Mutations in a minibinder against a GIY-YIG domain-containing protein

The target was a GIY-YIG domain-containing protein.

Target sequence: MDHKAYMYVLECRDGSYYTGYTTDMKRRLAVHNSGKGAKYTRARLPVKLIYAQGFASKEEAMSAEALLKRKKRPQKERFLSENQDRNLLILNENQRSN

Starting binder sequence: SEEEKEAMEYAKKRYKLIPILAKKEAKKYGVEDMEAAKFIINEAFTDALDENTSIYGMTEKELYNYVLGYIENYKEFYKELFQ

A model of the two together, with the target as the first chain:
């Protein structure tokens, strides 16, 4: 199903998480890894996409981003673990992770 | 919940402010591609929130000024993105 926007989580080189928002996941990930993305991730390359969730509206995706960013690391990990049924990386089984 | 209401209010303010800030910064750098400008401003909001999660409790005016100041504080980075 097509979504209007996405909230996503990257794992950075230092093991930290970066939560973001985008309307185009493939373009967004490429921008991060080219060093033209967020200031946070530019200093911590390479980054790996570990979670992506689609939303019907941009506001919903932005709100989801804000809520996840507020969580501390153990709560973020619990969220990711408990919401894998919404994780587009898993639902899209045709993607190979290395 | 109160957190969910706060996050949605932030999202509404961000959604409203992105085209406004994009127009301002695009004019500043002579950029004609408004979608590219909006993309960069969206990145600034994401970076600002990552650096200080308390910004989503700000009023619309406070948020506007905060993000504009954030971009100016990192102007060499954002100038590079607009090129």
């Amino acid at each position: 199903m097509d979504h209007k926007a996405y909230m996503y989580v990257l794992e950075c080189r230092d093991g930290s998480y970066y939560t973001g928002y985008t309307t185009d996941m493939k373009r967004r990930l490429a921008v991060h890894n080219s060093g033209k993305g967020a200031k946070y991730t530019r200093a911590r390359l390479p980054v790996k996409l570990i979670y992506a969730q689609g939303f019907a509206s941009k506001e919903e995706a932005m709100s989801a981003e804000a809520l996840l960013k507020r969580k501390k690391r153990p709560q973020k990990e619990r969220f990711l673990s408990e919401n894998q049924d919404r994780n587009l990386l898993i639902l899209n089984e045709n993607q190979r992770s290395n | 919940s109160e957190e969910e209401k706060e996050a949605m209010e932030y999202a509404k303010k961000r959604y409203k402010l992105i085209p406004i800030l994009a127009k301002k910064e695009a004019k500043k750098y002579g950029v004609e591609d408004m979608e590219a400008a909006k993309f960069i401003i969206n990145e600034a909001f994401t970076d600002a929130l990552d650096e200080n999660t308390s910004i989503y409790g700000m009023t619309e005016k406070e948020l506007y000024n905060y993000v504009l100041g954030y971009i100016e504080n990192y102007k060499e980075f954002y100038k590079e993105l607009f090129q």

All structures and mutation effects described here were computed, not measured in experiments.

The first design carried L81F, at a binder leucine in helix 5 that rested against target Lys36. Predicted affinity was about the same as for the starting binder, which remained the reference. Phenylalanine met the same lysine, apparently gaining nothing from its ring.

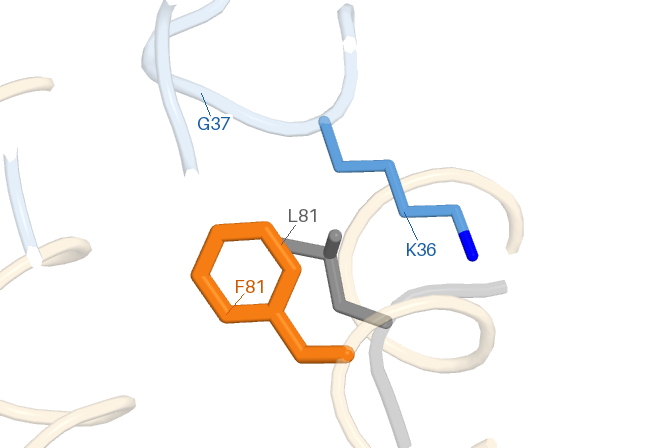
L81F beside target Lys36 and Gly37, with the old side chain in gray, the new one in orange and target residues in blue. Only one of the repeated predictions is pictured each time, with dashes for its possible hydrogen bonds; the description keeps to bonds found in a majority of the models.

T46Y replaced a helix 2 threonine that touched target Tyr18 and Lys69 and hydrogen-bonded to Glu65. Predicted affinity decreased. The tyrosine could not be placed reliably, so it is only an inference that the site was too small for it.

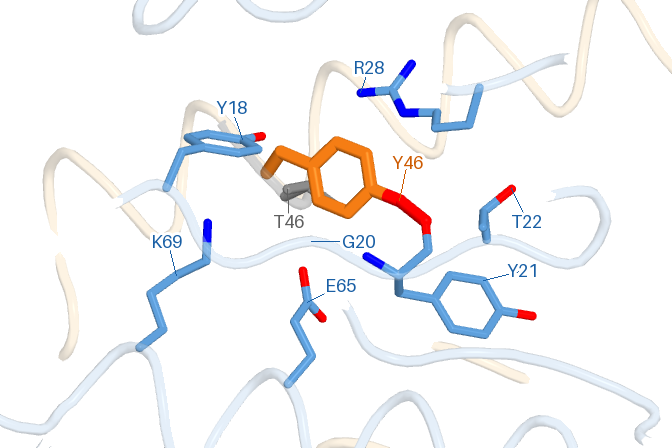
T46Y among target Tyr18, Tyr21, Glu65 and Lys69.

In helix 1, E6D shortened a glutamate that formed a salt bridge with target Arg70. Predicted affinity held steady. Aspartate only grazed the arginine, suggesting that the bridge contributed little.

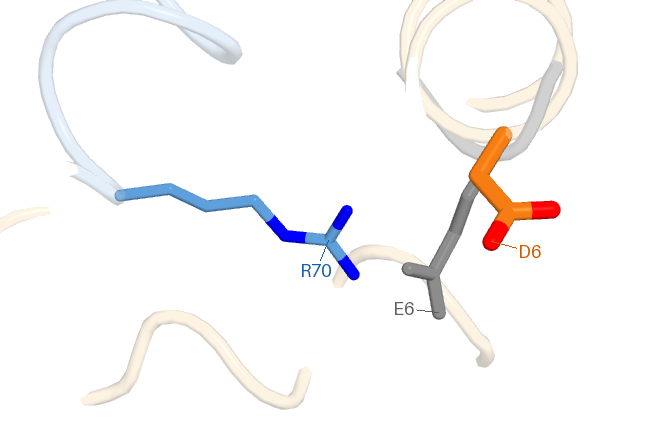
E6D next to target Arg70.

Y56I changed a helix 3 tyrosine that lay against target Arg70 and hydrogen-bonded to it. Predicted affinity increased greatly, and this design became the reference. Isoleucine contacted target Ala66 as well as Arg70, while binder Thr53 reached Arg70 and binder Thr46 gained a backbone hydrogen bond with target Lys69. The smaller hydrophobic side chain may have let the binder settle closer to this target helix.

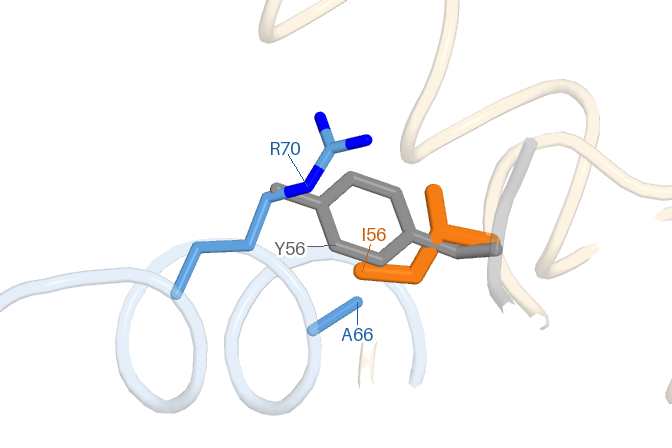
Y56I with target Ala66 and Arg70.

F39E put an acid in place of a helix 2 phenylalanine that, in the reference, only brushed target Arg27. Predicted affinity increased, and the mutation was carried forward with Y56I. Glutamate formed salt bridges with target Arg27 and Arg28, so its negative charge probably suited this positive patch better than a nonpolar ring did.

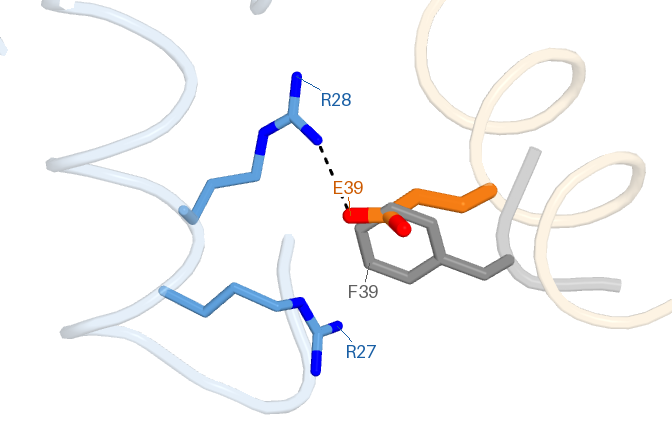
F39E with target Arg27 and Arg28.

Near the start of helix 1, E3L replaced a glutamate that leaned on target Leu67. There was little change in predicted affinity. The leucine made only glancing contact with target Leu67 and Arg70, likely too little to bury much hydrophobic surface.

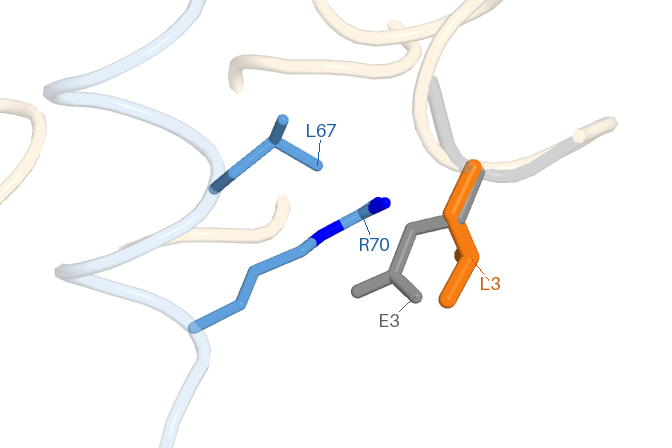
E3L near target Leu67 and Arg70.

E4K+D47H altered binder Glu4, which skimmed target Ser63 and Leu67, and binder Asp47 in helix 2, which hydrogen-bonded to target Tyr18 and touched Ala38. The pair decreased predicted affinity. Lysine stayed peripheral, while histidine traded the Tyr18 bond for one to the backbone of target Gly37. Position 47 seems the likelier cause, though neither mutation was tested alone.

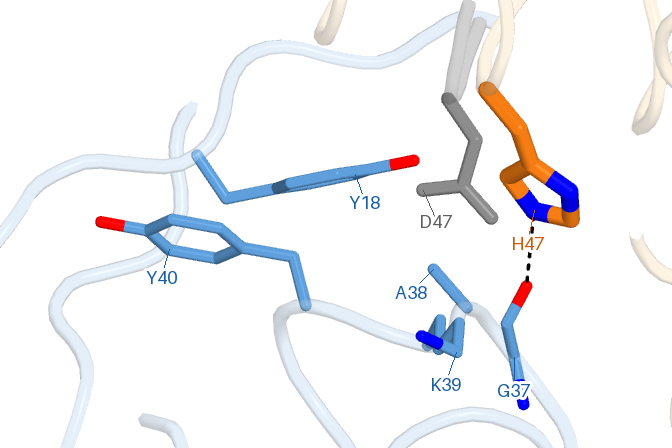
D47H between target Tyr18 and the stretch from Gly37 to Tyr40.

A11W enlarged a helix 1 alanine nestled against target Glu59, Met62 and Ser63. Predicted affinity decreased sharply. Tryptophan still touched Glu59 and Met62 but not Ser63, and the neighboring binder residues Met8 and Tyr15 also lost contacts. The bulky ring probably wedged the two helices apart.

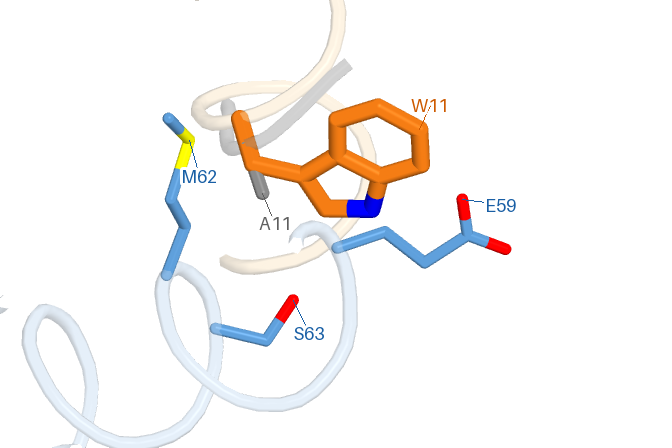
A11W facing target Glu59, Met62 and Ser63.

D47I changed only the aspartate that bonded to target Tyr18 and touched Ala38. The result was a decrease in predicted affinity. Isoleucine kept the Ala38 contact without the hydrogen bond, and salt bridges from binder Glu39 to target Arg28 and from binder Asp50 to target Lys69 disappeared. Taken with the histidine design, this suggests that a short acid suits the site.

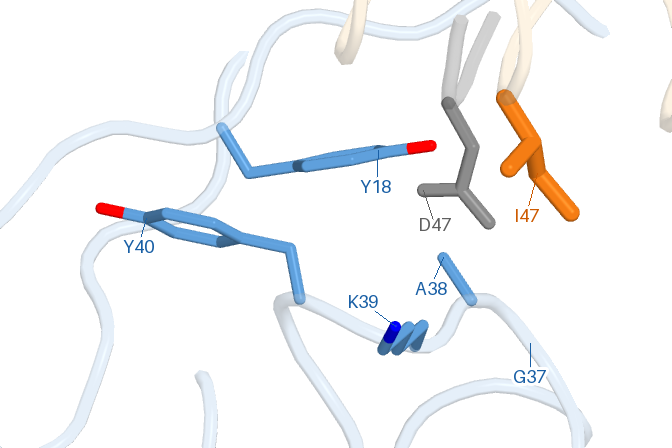
D47I with target Tyr18, Ala38 and Lys39.

In a binder loop, Y74N replaced a tyrosine lying against target Lys39. Predicted affinity was essentially unchanged. Asparagine kept the contact and added a hydrogen bond to the lysine, perhaps offsetting the loss of the ring.

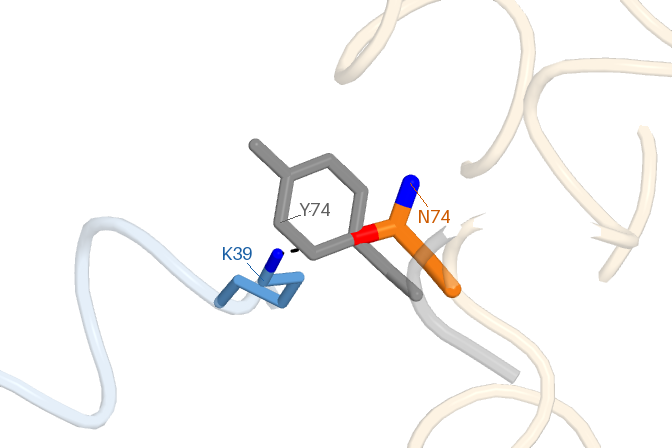
Y74N beside target Lys39.

N42V swapped out a helix 2 asparagine that sat against Tyr21 on a target strand. Predicted affinity decreased. Valine still met Tyr21, but binder Thr46 lost its packing against target Glu65, as did binder Phe77 against target Ala38. A side chain branching so near the backbone may have shifted the helix, although the contacts give no clear explanation.

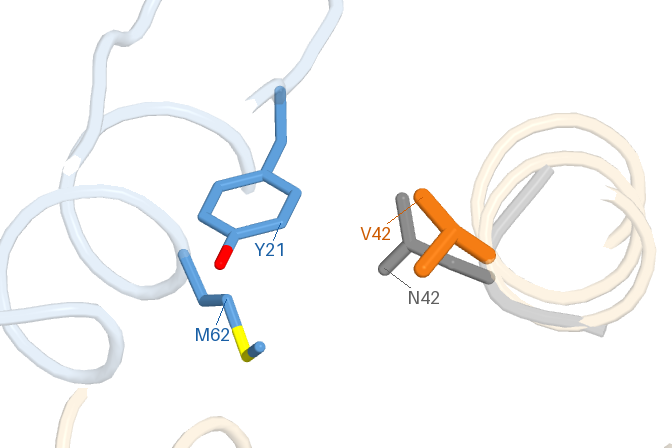
N42V with target Tyr21 and Met62.

R14W+F77T changed two separate patches. Binder Arg14 in helix 1 touched target Met62 and formed a salt bridge with Glu65, while binder Phe77 in helix 5 covered target Ala38, Lys39 and Arg42. Together the mutations decreased predicted affinity. Tryptophan contacted target Tyr21, Met62 and Glu65 but offered no charge, threonine scarcely reached Arg42, and binder Glu80 lost its salt bridge to that arginine. Either mutation could have been responsible.

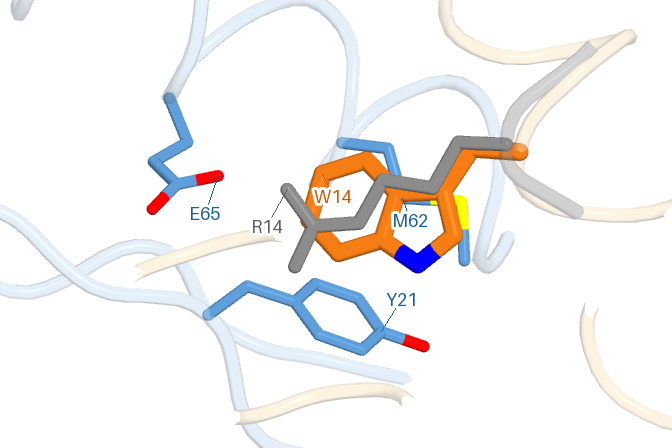
R14W among target Tyr21, Met62 and Glu65.

T46S+D50Q altered two helix 2 residues that both touched target Tyr18. The threonine also hydrogen-bonded to target Glu65, and the aspartate formed a salt bridge with target Lys69. Predicted affinity increased, and both mutations joined the reference. Serine preserved the Glu65 bond, while glutamine gave up the salt bridge, bonded to the backbone of target Tyr17 and lay against Tyr18, Tyr40 and Lys69. Binder Asn42 also gained a bond to the backbone of target Tyr21. The pair may have seated helix 2 better along the strand, but their contributions cannot be separated.

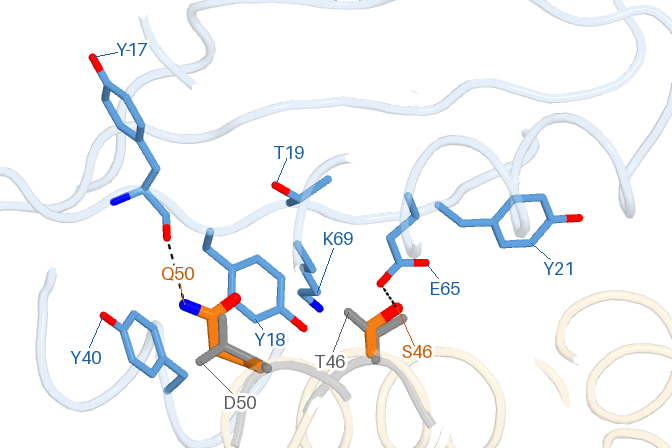
T46S+D50Q with target Tyr17, Tyr18, Tyr40, Glu65 and Lys69.

E43D+L49Y also fell in helix 2. Binder Glu43 hydrogen-bonded to target Tyr18, touched Ala38 and formed a salt bridge with Arg28, while binder Leu49 rested on target Glu65, Ala66 and Lys69. This design showed decreased predicted affinity. Aspartate retained only the salt bridge. Tyrosine bonded to the backbone of target Ala66, but binder Ile56 lost contact with that alanine. Shorter reach at position 43, crowding at 49, or both could explain the result.

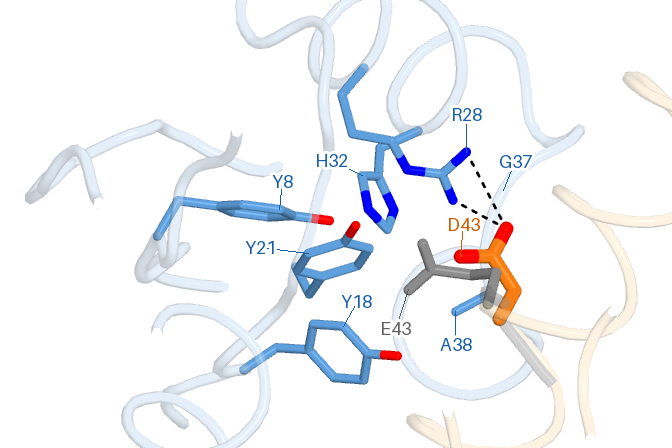
E43D near target Tyr18, Arg28 and Ala38.

A7L+S46R enlarged binder Ala7, which faced target Ser63 and Leu67, and binder Ser46, which bonded to target Glu65 and Lys69. A large decrease in predicted affinity followed. Leucine touched target Ala66 and Leu67, while arginine lost the Glu65 bond and, despite bonding to the backbone of target Tyr21, brought its positive charge close to Arg28. Repulsion and crowding at position 46 are plausible causes, the latter consistent with T46Y, but the leucine may have contributed too.

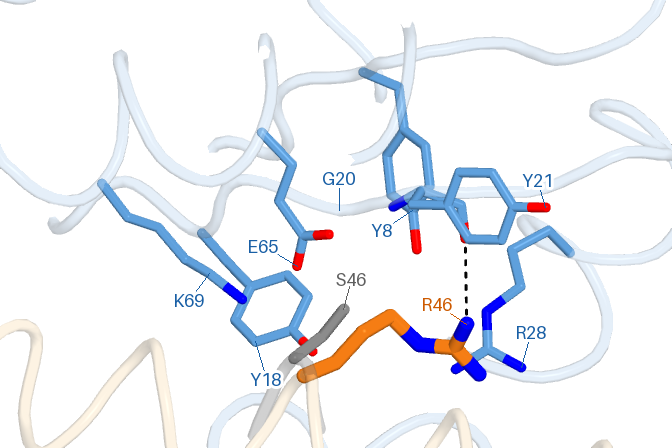
S46R among target Tyr21, Arg28, Glu65 and Lys69.

E43L put a nonpolar side chain in place of the glutamate that engaged target Tyr18, Arg28 and Ala38. Predicted affinity decreased. Leucine touched target Arg28, Gly37 and Ala38 but could make neither the salt bridge nor the hydrogen bond. Alongside the aspartate design, this suggests that both charge and length matter here.

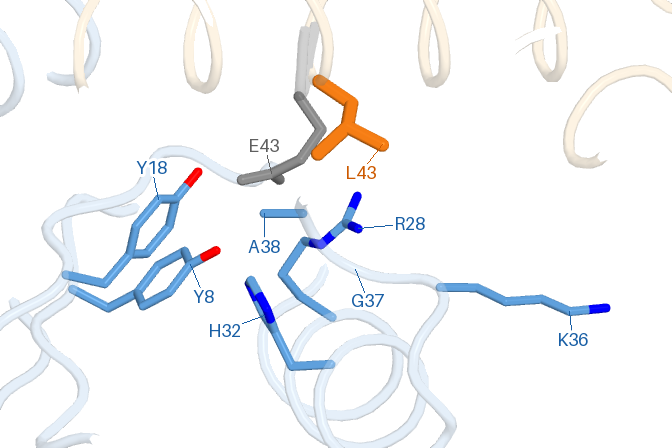
E43L with target Tyr18, Arg28, Gly37 and Ala38.

E51G removed a helix 2 side chain that had no consistent contact with the target. Predicted affinity stayed about level. Glycine made no lasting contact either, as expected for a position outside the interface.

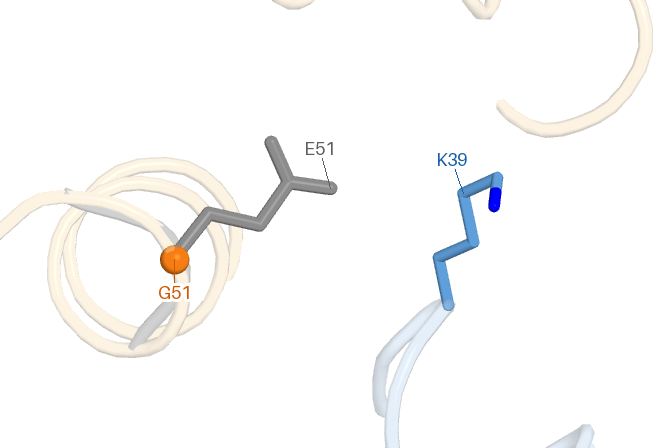
E51G shown with target Lys39.

Q50I replaced the glutamine that bonded to the backbone of target Tyr17 and touched Tyr18, Tyr40 and Lys69. The mutation decreased predicted affinity. Isoleucine kept the same packing partners but lacked the Tyr17 bond, which points to a role for glutamine's amide beyond filling space.

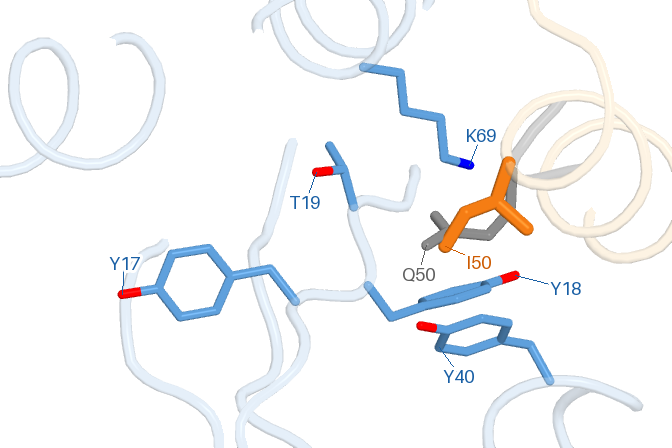
Q50I with target Tyr17, Tyr18, Tyr40 and Lys69.

Y15A trimmed a helix 1 tyrosine lying against target Lys58, Glu59 and Met62. Predicted affinity hardly moved, and the reference was retained. Alanine reached the same residues, so the ring appeared dispensable.

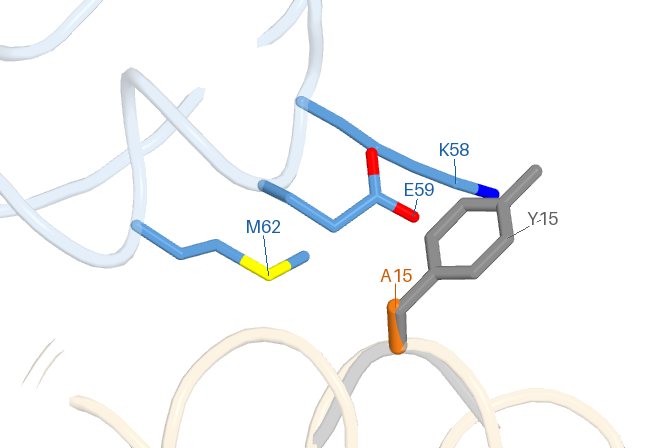
Y15A facing target Lys58, Glu59 and Met62.

The best design overall was F39E+T46S+D50Q+Y56I, with a confidently modelled interface and a large increase in predicted affinity over the starting binder.

Final binder sequence: SEEEKEAMEYAKKRYKLIPILAKKEAKKYGVEDMEAAKEIINEAFSDALQENTSIIGMTEKELYNYVLGYIENYKEFYKELFQ

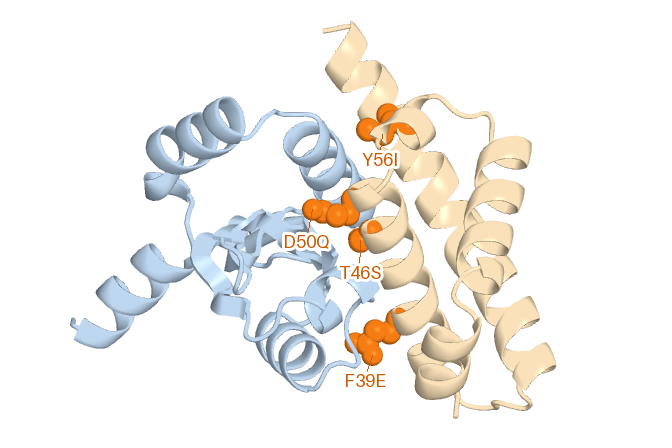
The final complex, with the target in pale blue, the binder in pale orange and the side chains of F39E+T46S+D50Q+Y56I as orange spheres.

Against this target, the predictions favor a binder whose helix 2 supplies well-matched polar groups. That means glutamate at 39 for target Arg27 and Arg28, glutamate at 43 for target Arg28 and Tyr18, and aspartate at 47 beside target Ala38 to Tyr40. Asparagine at 42 and glutamine at 50 bond to the backbone of the target strand, with a small hydroxyl side chain at 46 facing target Glu65. Along the target helix from Glu59 to Arg70, the predictions favor a close fit, with alanine at binder position 11 and a compact hydrophobic residue such as isoleucine at 56. Keeping binder Ala7, Arg14, Leu49 and Phe77 also looks sensible, though each was changed only as part of a pair.

The predictions disfavor bulky side chains at binder positions 11 and 46, nonpolar replacements at 42, 43, 47 and 50, and probably positive charge near target Arg28. Binder positions 3, 6, 15, 51, 74 and 81 each tolerated the mutation tried there with little change in predicted affinity.